Substitutions in an antibody against ferrous iron transport protein A

An arginine on a loop of the target, held by both a phenylalanine and an aspartate of the starting antibody, was the most distinctive residue of this arginine-rich site. The target was ferrous iron transport protein A from Actinomycetes, and the binder was an antibody Fv. All structures and outcomes here are a model's predictions, plausible but untested by experiment.

Target: MSVPPPTRGGGPALHGPAPAEPFPADFLRAAEPGTRVVARHRVPGGFTDALGYLRWCDGTMCEIETRRGPVTVPLANVVAAKRVPEPPPRRAR

Starting design: VH: QVQLVQSGAEVKKPGSSVKVSCKASGYTFNVHAIHWVRQAPGQGLEWMGVIRPILGFADYNQRFKGRVTITADESTSTAYMELSSLRSEDTAVYYCAREEEDLDGLHYWGQGTLVTVSS VL: DIVMTQTPLSLSVTPGQPASISCRSSRSLVNSKGQTFLHWYLQKPGQSPQLLIYKVSNRDIGVPDRFSGSGSGTDFTLKISRVEAEDVGVYYCSQDLTDVITFGQGTKLEIK

Structure prediction before any mutation:
């Protein structure tokens, strides 16, 4: 199975969503701590998403700081992952 | 300002399908999860499922497994909920609602879409 | 799924008097950081639900201070210190500790 080349935005504006990550575990292993990510992973009974800031990755596990607290994810359970944009500034409700 | 605007009311026959839209504005659509919640007349709130558009996967309440499909179109900032094999018990107001990243709970709600299933 | 049970299912309250609504979850709603994922919504007649209180006791922006939430673990209470006419509607507790959201049955509040 081949890995497509990385997609980069041209000029001063980015265009469209980033390409799918064909190897989501490798994406997470390579991401810098502090990168905002979302990772979909297998759990008992199905799947769940962890959205937040990557704290660490040790080659087999990673930890993502989500708004619901830290989540430790076995990389073998990850089925999709992407870098996500920073959230917008907080707004009055 | 964040807004969720839903498609208009529908009247459907049993056995048919309905597809309700929820157009989002005022934020970056694809990161935030969009939830679908329904309410039969005089009844409480029932969670149907959720999609996070950036990943494109939906998760469903098992009660609706096989009959509900939740999708999103990033190019139009619109989420969809399609319910198939409609029954009279599916008569309800259908809401879309959005999680808030830095606060818990569903703070933003669409105006609701009445779907009436009658023979 | 985490079952949310509200009592009472309806209230009729004289204006100016207090009201109290109970919500019980079938499991603890506390995560590993000690945060509790219990929220309260009000649905006024003819309107979409609106968030009132998040994480047990935090009032959402614009919610009057006569509303307060309390509780821990599996037992939670919403109190209205002095009920006003604009408080009529159906109150729901809800949990989102997991990705699956569940709601209580609702408590209808009326003015008598």
């Amino acid at each position: 199975m081949s890995v497509p080349p990385p997609t980069r935005g041209g000029g001063p504006a980015l265009h469209g969503p980033a390409p799918a990550e064909p190897f989501p575990a490798d994406f997470l292993r390579a991401a810098e701590p502090g990168t905002r990510v979302v990772a979909r992973h297998r759990v008992p009974g199905g799947f769940t998403d962890a959205l937040g800031y990557l704290r660490w990755c040790d080659g087999t596990m990673c930890e993502i700081e989500t708004r619901r607290g830290p989540v430790t994810v076995p990389l073998a359970n990850v089925v999709a992952a992407k870098r996500v944009p920073e959230p917008p500034p907080r707004r009055a409700r | 300002q964040v807004q969720l605007v839903q498609s208009g009311a529908e009247v459907k026959k049993p056995g048919s399908s309905v597809k309700v839209s929820c157009k989002a504005s005022g934020y970056t659509f694809n990161v935030h999860a969009i939830h679908w919640v329904r309410q039969a007349p005089g009844q409480g709130l029932e969670w149907m499922g959720v999609i996070r558009p950036i990943l494109g996967f939906a998760d469903y309440n098992q009660r609706f497994k096989g009959r509900v499909t939740i999708t999103a179109d990033e190019s139009t900032s619109t989420a969809y909920m399609e319910l198939s094999s409609l029954r009279s018990e599916d008569t309800a107001v259908y809401y879309c609602a959005r999680e808030e990243e830095d606060l818990d709970g569903l703070h933003y709600w669409g105006q609701g879409t009445l779907v009436t299933v009658s023979s | 799924d985490i079952v949310m049970t509200q009592t009472p299912l309806s209230l009729s309250v004289t204006p100016g008097q207090p009201a109290s609504i109970s919500c019980r979850s079938s499991r603890s709603l506390v995560n590993s950081k000690g945060q509790t994922f219990l929220h309260w919504y009000l649905q006024k007649p003819g309107q979409s639900p609106q968030l009132l209180i998040y994480k047990v006791s935090n009032r959402d922006i614009g919610v009057p201070d006569r509303f307060s939430g309390s509780g821990s673990g599996t037992d939670f209470t919403l109190k209205i210190s002095r009920v006003e006419a604009e408080d009529v509607g159906v109150y729901y507790c809800s949990q989102d500790l997991t990705d699956v959201i569940t709601f209580g049955q609702g408590t209808k509040l009326e003015i008598k």

Binder residues are marked HC (heavy chain) or LC (light chain), and unmarked residues are the target's. Numbering runs sequentially along each chain and follows no antibody scheme.

The first mutant combined HC V31L, D104G and H107E with LC L97F, and it ranked better. In CDR-H1, the longer HC Leu31 reached Pro87 as well as Pro85. HC Gly104, HC Glu107 and LC Phe97 only grazed the target, but the pose shifted, giving LC Asp96 a salt bridge to Arg67 and LC Thr98 a backbone hydrogen bond to Arg68. No single substitution could be credited, and all four entered the working design.

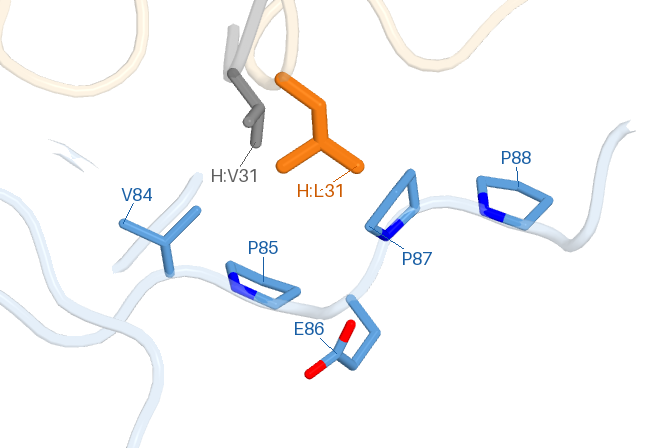
HC V31L near Pro85 and Pro87, with the old binder laid onto the new pose, the old side chain gray, the new one orange and target residues blue. The close-ups each come from a single predicted structure, whose polar contacts are dashed; a bond that most other predictions lack is treated as absent in the text.

HC Y27H, I54V, G104F and Y108F together ranked far worse. HC Val54 kept the isoleucine's contacts with Lys82 and Val84, and HC positions 27 and 108 stayed off the target. HC Phe104 settled against Arg67, while HC Leu31 lost Pro87 and HC Phe57 lost Arg8. A ring in place of glycine may have strained CDR-H3.

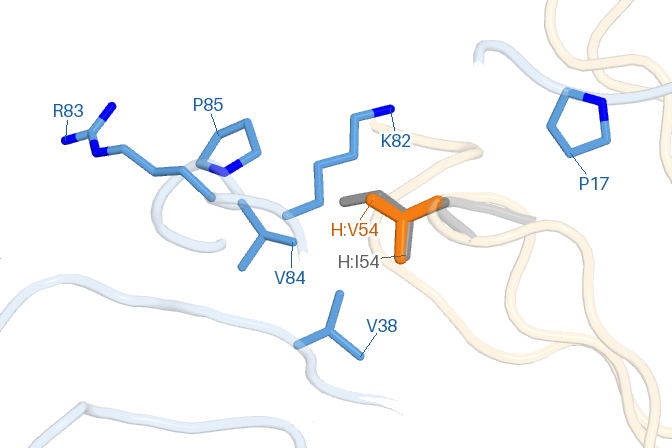
HC I54V beside Lys82 and Val84.

With HC G56M and LC I61V, the antibody was far less likely to bind, by the model. HC Gly56 in CDR-H2 had made a main-chain hydrogen bond with Gly9, whereas the methionine lay against Gly16 in a shifted pose. The shorter LC Val61 gave up Ala92, and LC Lys33 left Pro70.

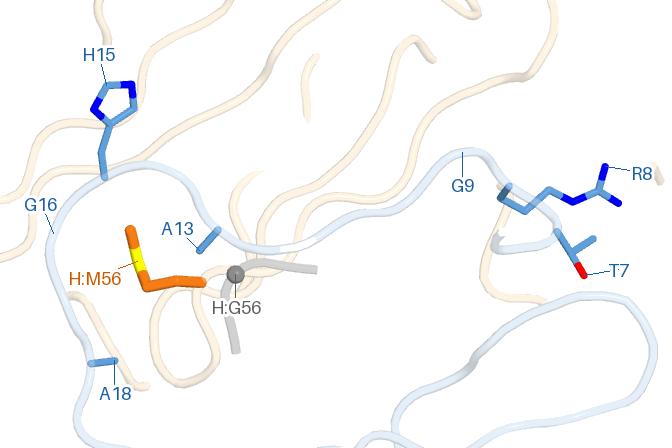
HC G56M among Arg8, Gly9 and Gly16.

A mutant carrying HC L31P, I54D and L103Y with LC Y54I ranked worse. HC Asp54 kept the backbone hydrogen bond to Lys82 but lost the packing against it, as a short polar side chain might. HC Pro31 traded Pro85 and Pro87 for Pro88, and although HC Tyr103 reached Arg90, HC Arg52 lost its salt bridge to Asp49.

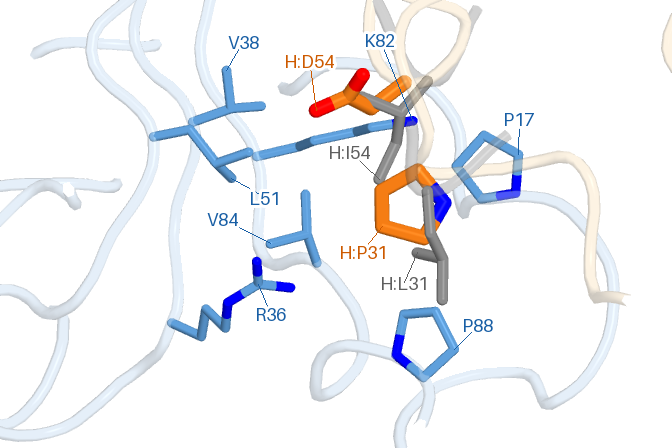
HC I54D and L31P with Lys82, Val84 and Pro88.

HC D59T, E101F and L103I plus LC D60T made binding less likely, by the model. HC Thr59 reduced a salt bridge with Arg40 to a hydrogen bond. HC Phe101 gained packing against Arg36 and Leu51, which apparently could not repay the removal of three acids facing a basic surface.

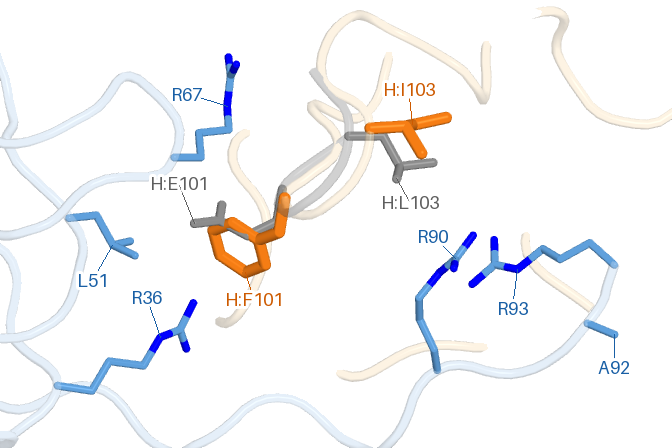
HC E101F and L103I with Arg36, Leu51 and Arg90.

Next came HC N30S, F57W and A58D with LC Y54A, which ranked far worse. The model could not place this antibody reliably, so its contacts were unknown. HC Phe57 had nestled among Pro6, Arg8, Arg40 and Ala80, where tryptophan may have fitted poorly.

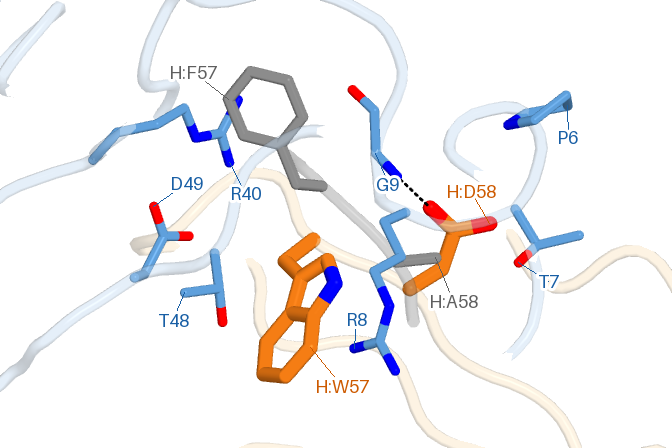
HC F57W and A58D near Pro6, Arg8 and Arg40.

Pairing HC L55V with the framework substitution LC Y54D gave a far worse ranking. HC Val55 kept Val38 and added a main-chain hydrogen bond to His15, and LC Asp54 formed a salt bridge with Arg93. However, the pose moved, and HC Arg52 lost both Asp49 and Leu51. The new contacts seemed to be worth less than those they displaced.

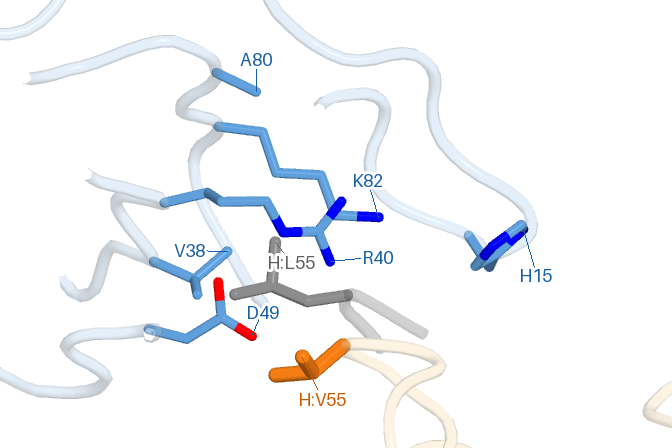
HC L55V with His15, Val38 and Asp49.

The model judged HC G56Q, L103G, E107D and Y108Q, taken together, much less likely to bind. No dependable pose emerged to explain why. Of the replaced residues, only HC Gly56 had made a firm contact, and any side chain there would restrict the backbone shapes open to the loop.

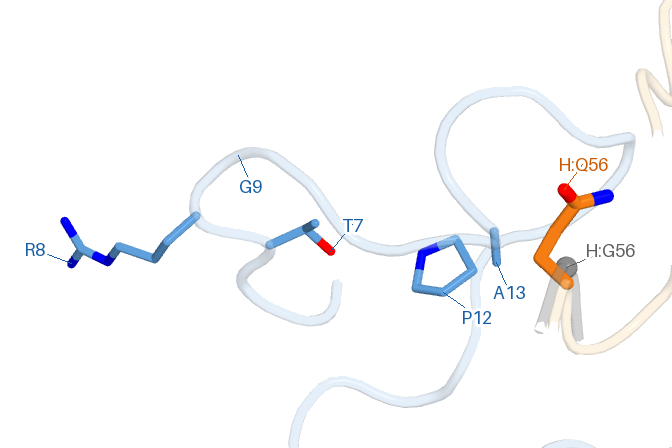
HC G56Q near Arg8, Gly9 and Pro12.

HC Y27W, I54M and E101M with LC D96Q also ranked far worse, and the pose was uncertain. LC Asp96 in CDR-L3 had engaged both Arg67 and Arg68, so losing its charge was one plausible cause among the four changes.

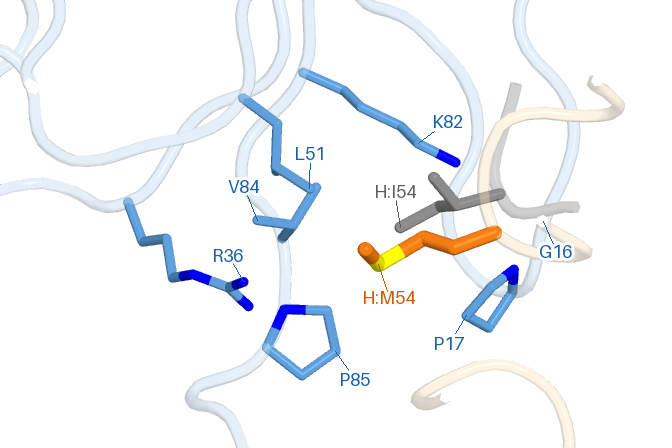
HC I54M near Lys82, Val84 and Pro85.

Combining HC Y27P and R98K with LC D60N and D99E led to a much worse ranking. The longer LC Glu99 kept the aspartate's salt bridge to Arg68 but lost its hydrogen bond to Thr48, and LC Thr98 lost its bond to Arg68. LC Asn60 gained a hydrogen bond to Arg90. Neither HC position had a lasting target contact, so any effect from them was probably indirect.

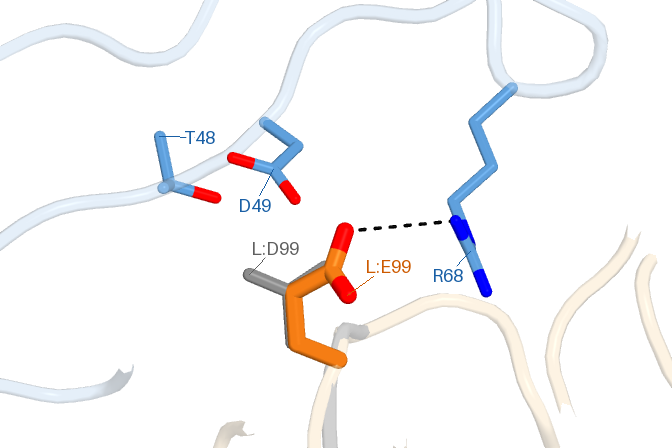
LC D99E near Thr48 and Arg68, with the old binder laid onto the new pose.

With HC H32Y and L103R, the antibody was more likely to bind, by the model. Neither old residue had held a steady contact. HC Tyr32 now brushed Pro87 and Pro88, though HC Leu31 let go of Pro87, and HC Arg103 lay against Arg90 despite their like charges. Arginines can stack when nearby acids offset the repulsion, and the salt bridge gained between HC Asp102 and Arg90 may have allowed this. Both substitutions joined the working design.

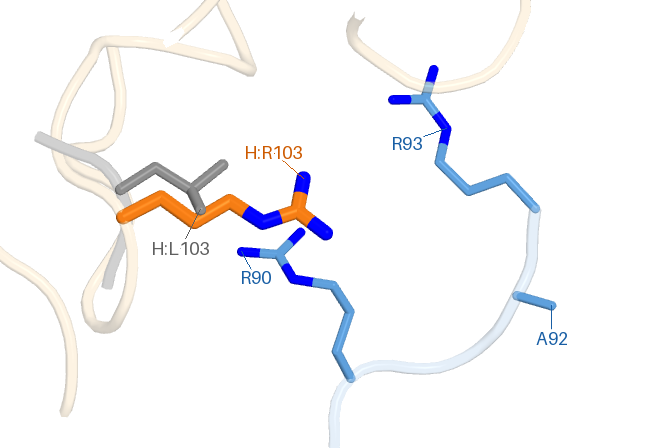
HC L103R with Arg90, Ala92 and Arg93.

LC T98D and D99N, which moved an acid one place along CDR-L3, ranked worse. Both positions kept their hydrogen bonds, but neutral LC Asn99 could not form the salt bridge to Arg68, and LC Asp98 did not take it over. The placement of the charge therefore seemed to matter.

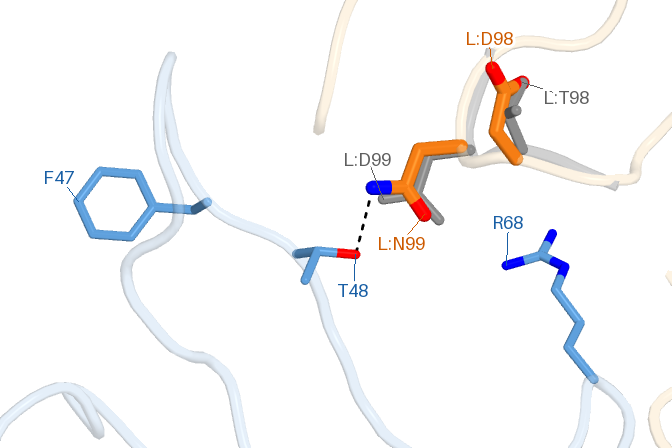
LC D99N and T98D beside Thr48 and Arg68.

HC F57Y, D59H and Y108H with LC D96N made binding far less likely, by the model. The pose was too uncertain to interpret, but the substitutions removed acids that had paired with Arg40 and Arg67, a plausible cost.

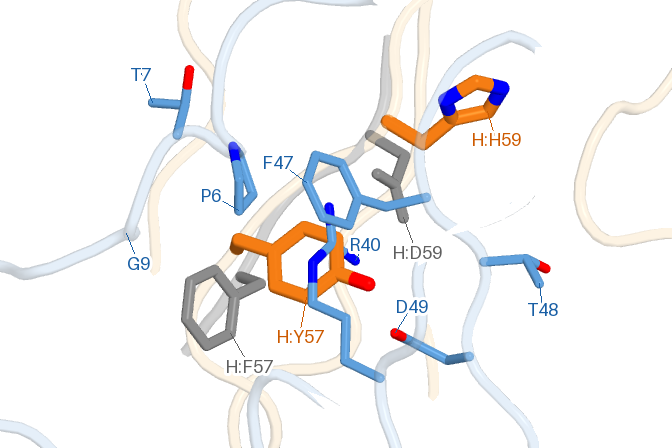
HC F57Y and D59H near Arg40 and Asp49, with the mutant laid onto the earlier design's pose.

A mutant with HC G56S, F57I and D59Y plus LC F97M ranked far worse. In a shifted pose, HC Ile57 met Leu14, His15 and Arg40, while HC Tyr59 rested on Phe47 instead of pairing with Arg40. LC Met97 gained a backbone hydrogen bond to Arg68, but HC Arg103 and HC Glu107 both lost Arg90. The added packing apparently did not make up for the broken salt bridges.

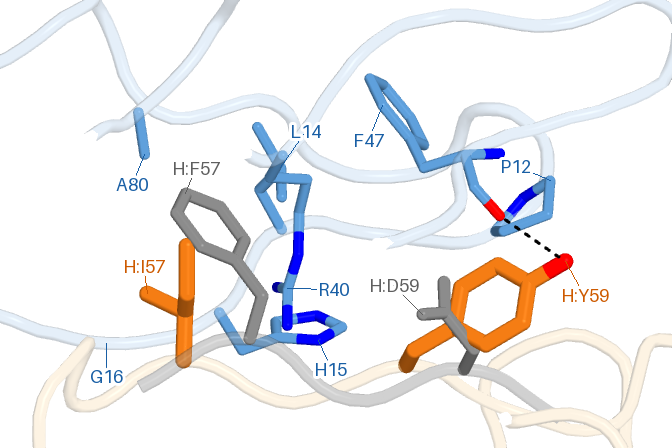
HC F57I and D59Y among Leu14, His15, Arg40 and Phe47.

HC L31K, G56I, F57L and D59S left the antibody much less likely to bind, by the model, and with no reliable placement. Rewriting the part of CDR-H2 that had held Arg40 with a ring and an acid may have contributed.

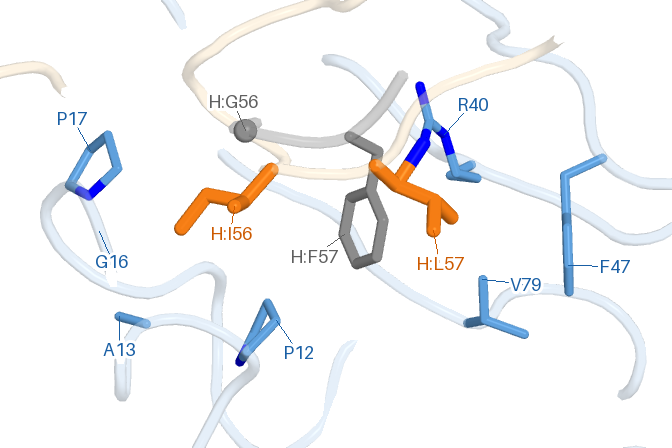
HC F57L and G56I near Gly16, Arg40 and Phe47.

HC L31Y with E100Q ranked far worse. HC Tyr31 lay against Pro85 as the leucine had, whereas HC Gln100 lost the glutamate's salt bridge to Arg90 and only skimmed Arg67. The missing charge was the likelier cause, though neither substitution was tried alone.

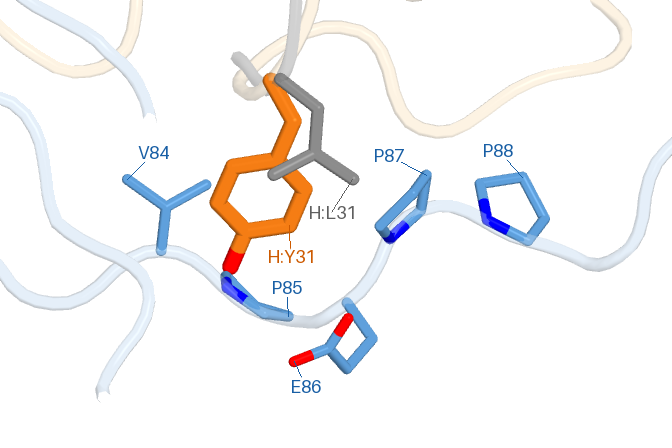
HC L31Y beside Pro85 and Pro87.

Putting HC R103E together with LC D96S gave a worse ranking. LC Ser96 kept only a backbone hydrogen bond to Arg67 in place of the salt bridge. Despite its complementary charge, HC Glu103 hardly reached Arg90, and HC Glu100 and HC Asp102 both lost their bridges to that arginine. Another acid in an already acidic loop may have repelled its neighbours.

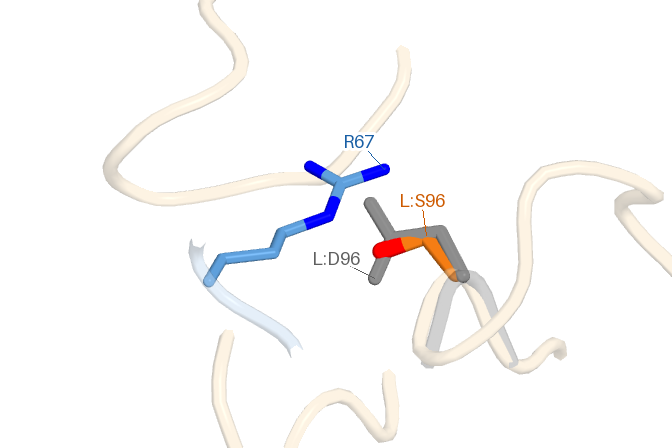
LC D96S beside Arg67, with the old binder laid onto the new pose.

The best design overall carried HC V31L, H32Y, L103R, D104G and H107E with LC L97F. It ranked far better than the start, and the model was confident of its interface.

Final design: VH: QVQLVQSGAEVKKPGSSVKVSCKASGYTFNLYAIHWVRQAPGQGLEWMGVIRPILGFADYNQRFKGRVTITADESTSTAYMELSSLRSEDTAVYYCAREEEDRGGLEYWGQGTLVTVSS VL: DIVMTQTPLSLSVTPGQPASISCRSSRSLVNSKGQTFLHWYLQKPGQSPQLLIYKVSNRDIGVPDRFSGSGSGTDFTLKISRVEAEDVGVYYCSQDFTDVITFGQGTKLEIK

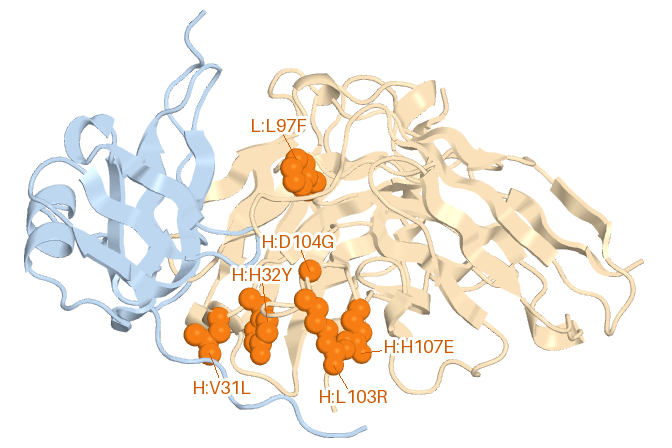
The whole final complex, with the target pale blue, the binder pale orange and the side chains that differ from the start as orange spheres.

The predictions favored well-placed acids facing the target's arginines: LC Asp96 and HC Glu99 at Arg67, LC Asp99 at Arg68, HC Asp59 at Arg40, HC Glu101 at Arg36, and HC Glu100, HC Asp102 and HC Glu107 around Arg90. Basic HC Arg52 and LC Lys33 answered Asp49 and Glu65. Aliphatic side chains at HC positions 31, 54 and 55 covered Pro85, Val84 and Val38, while the rings of HC Phe57 and LC Phe37 lay against arginines. Because substitutions always came in groups, individual roles remained inferences. Within that limit, the model favored keeping glycine at HC positions 56 and 104, and it disfavored neutralizing or moving the paired acids, replacing HC Phe57, and trading salt bridges for extra packing.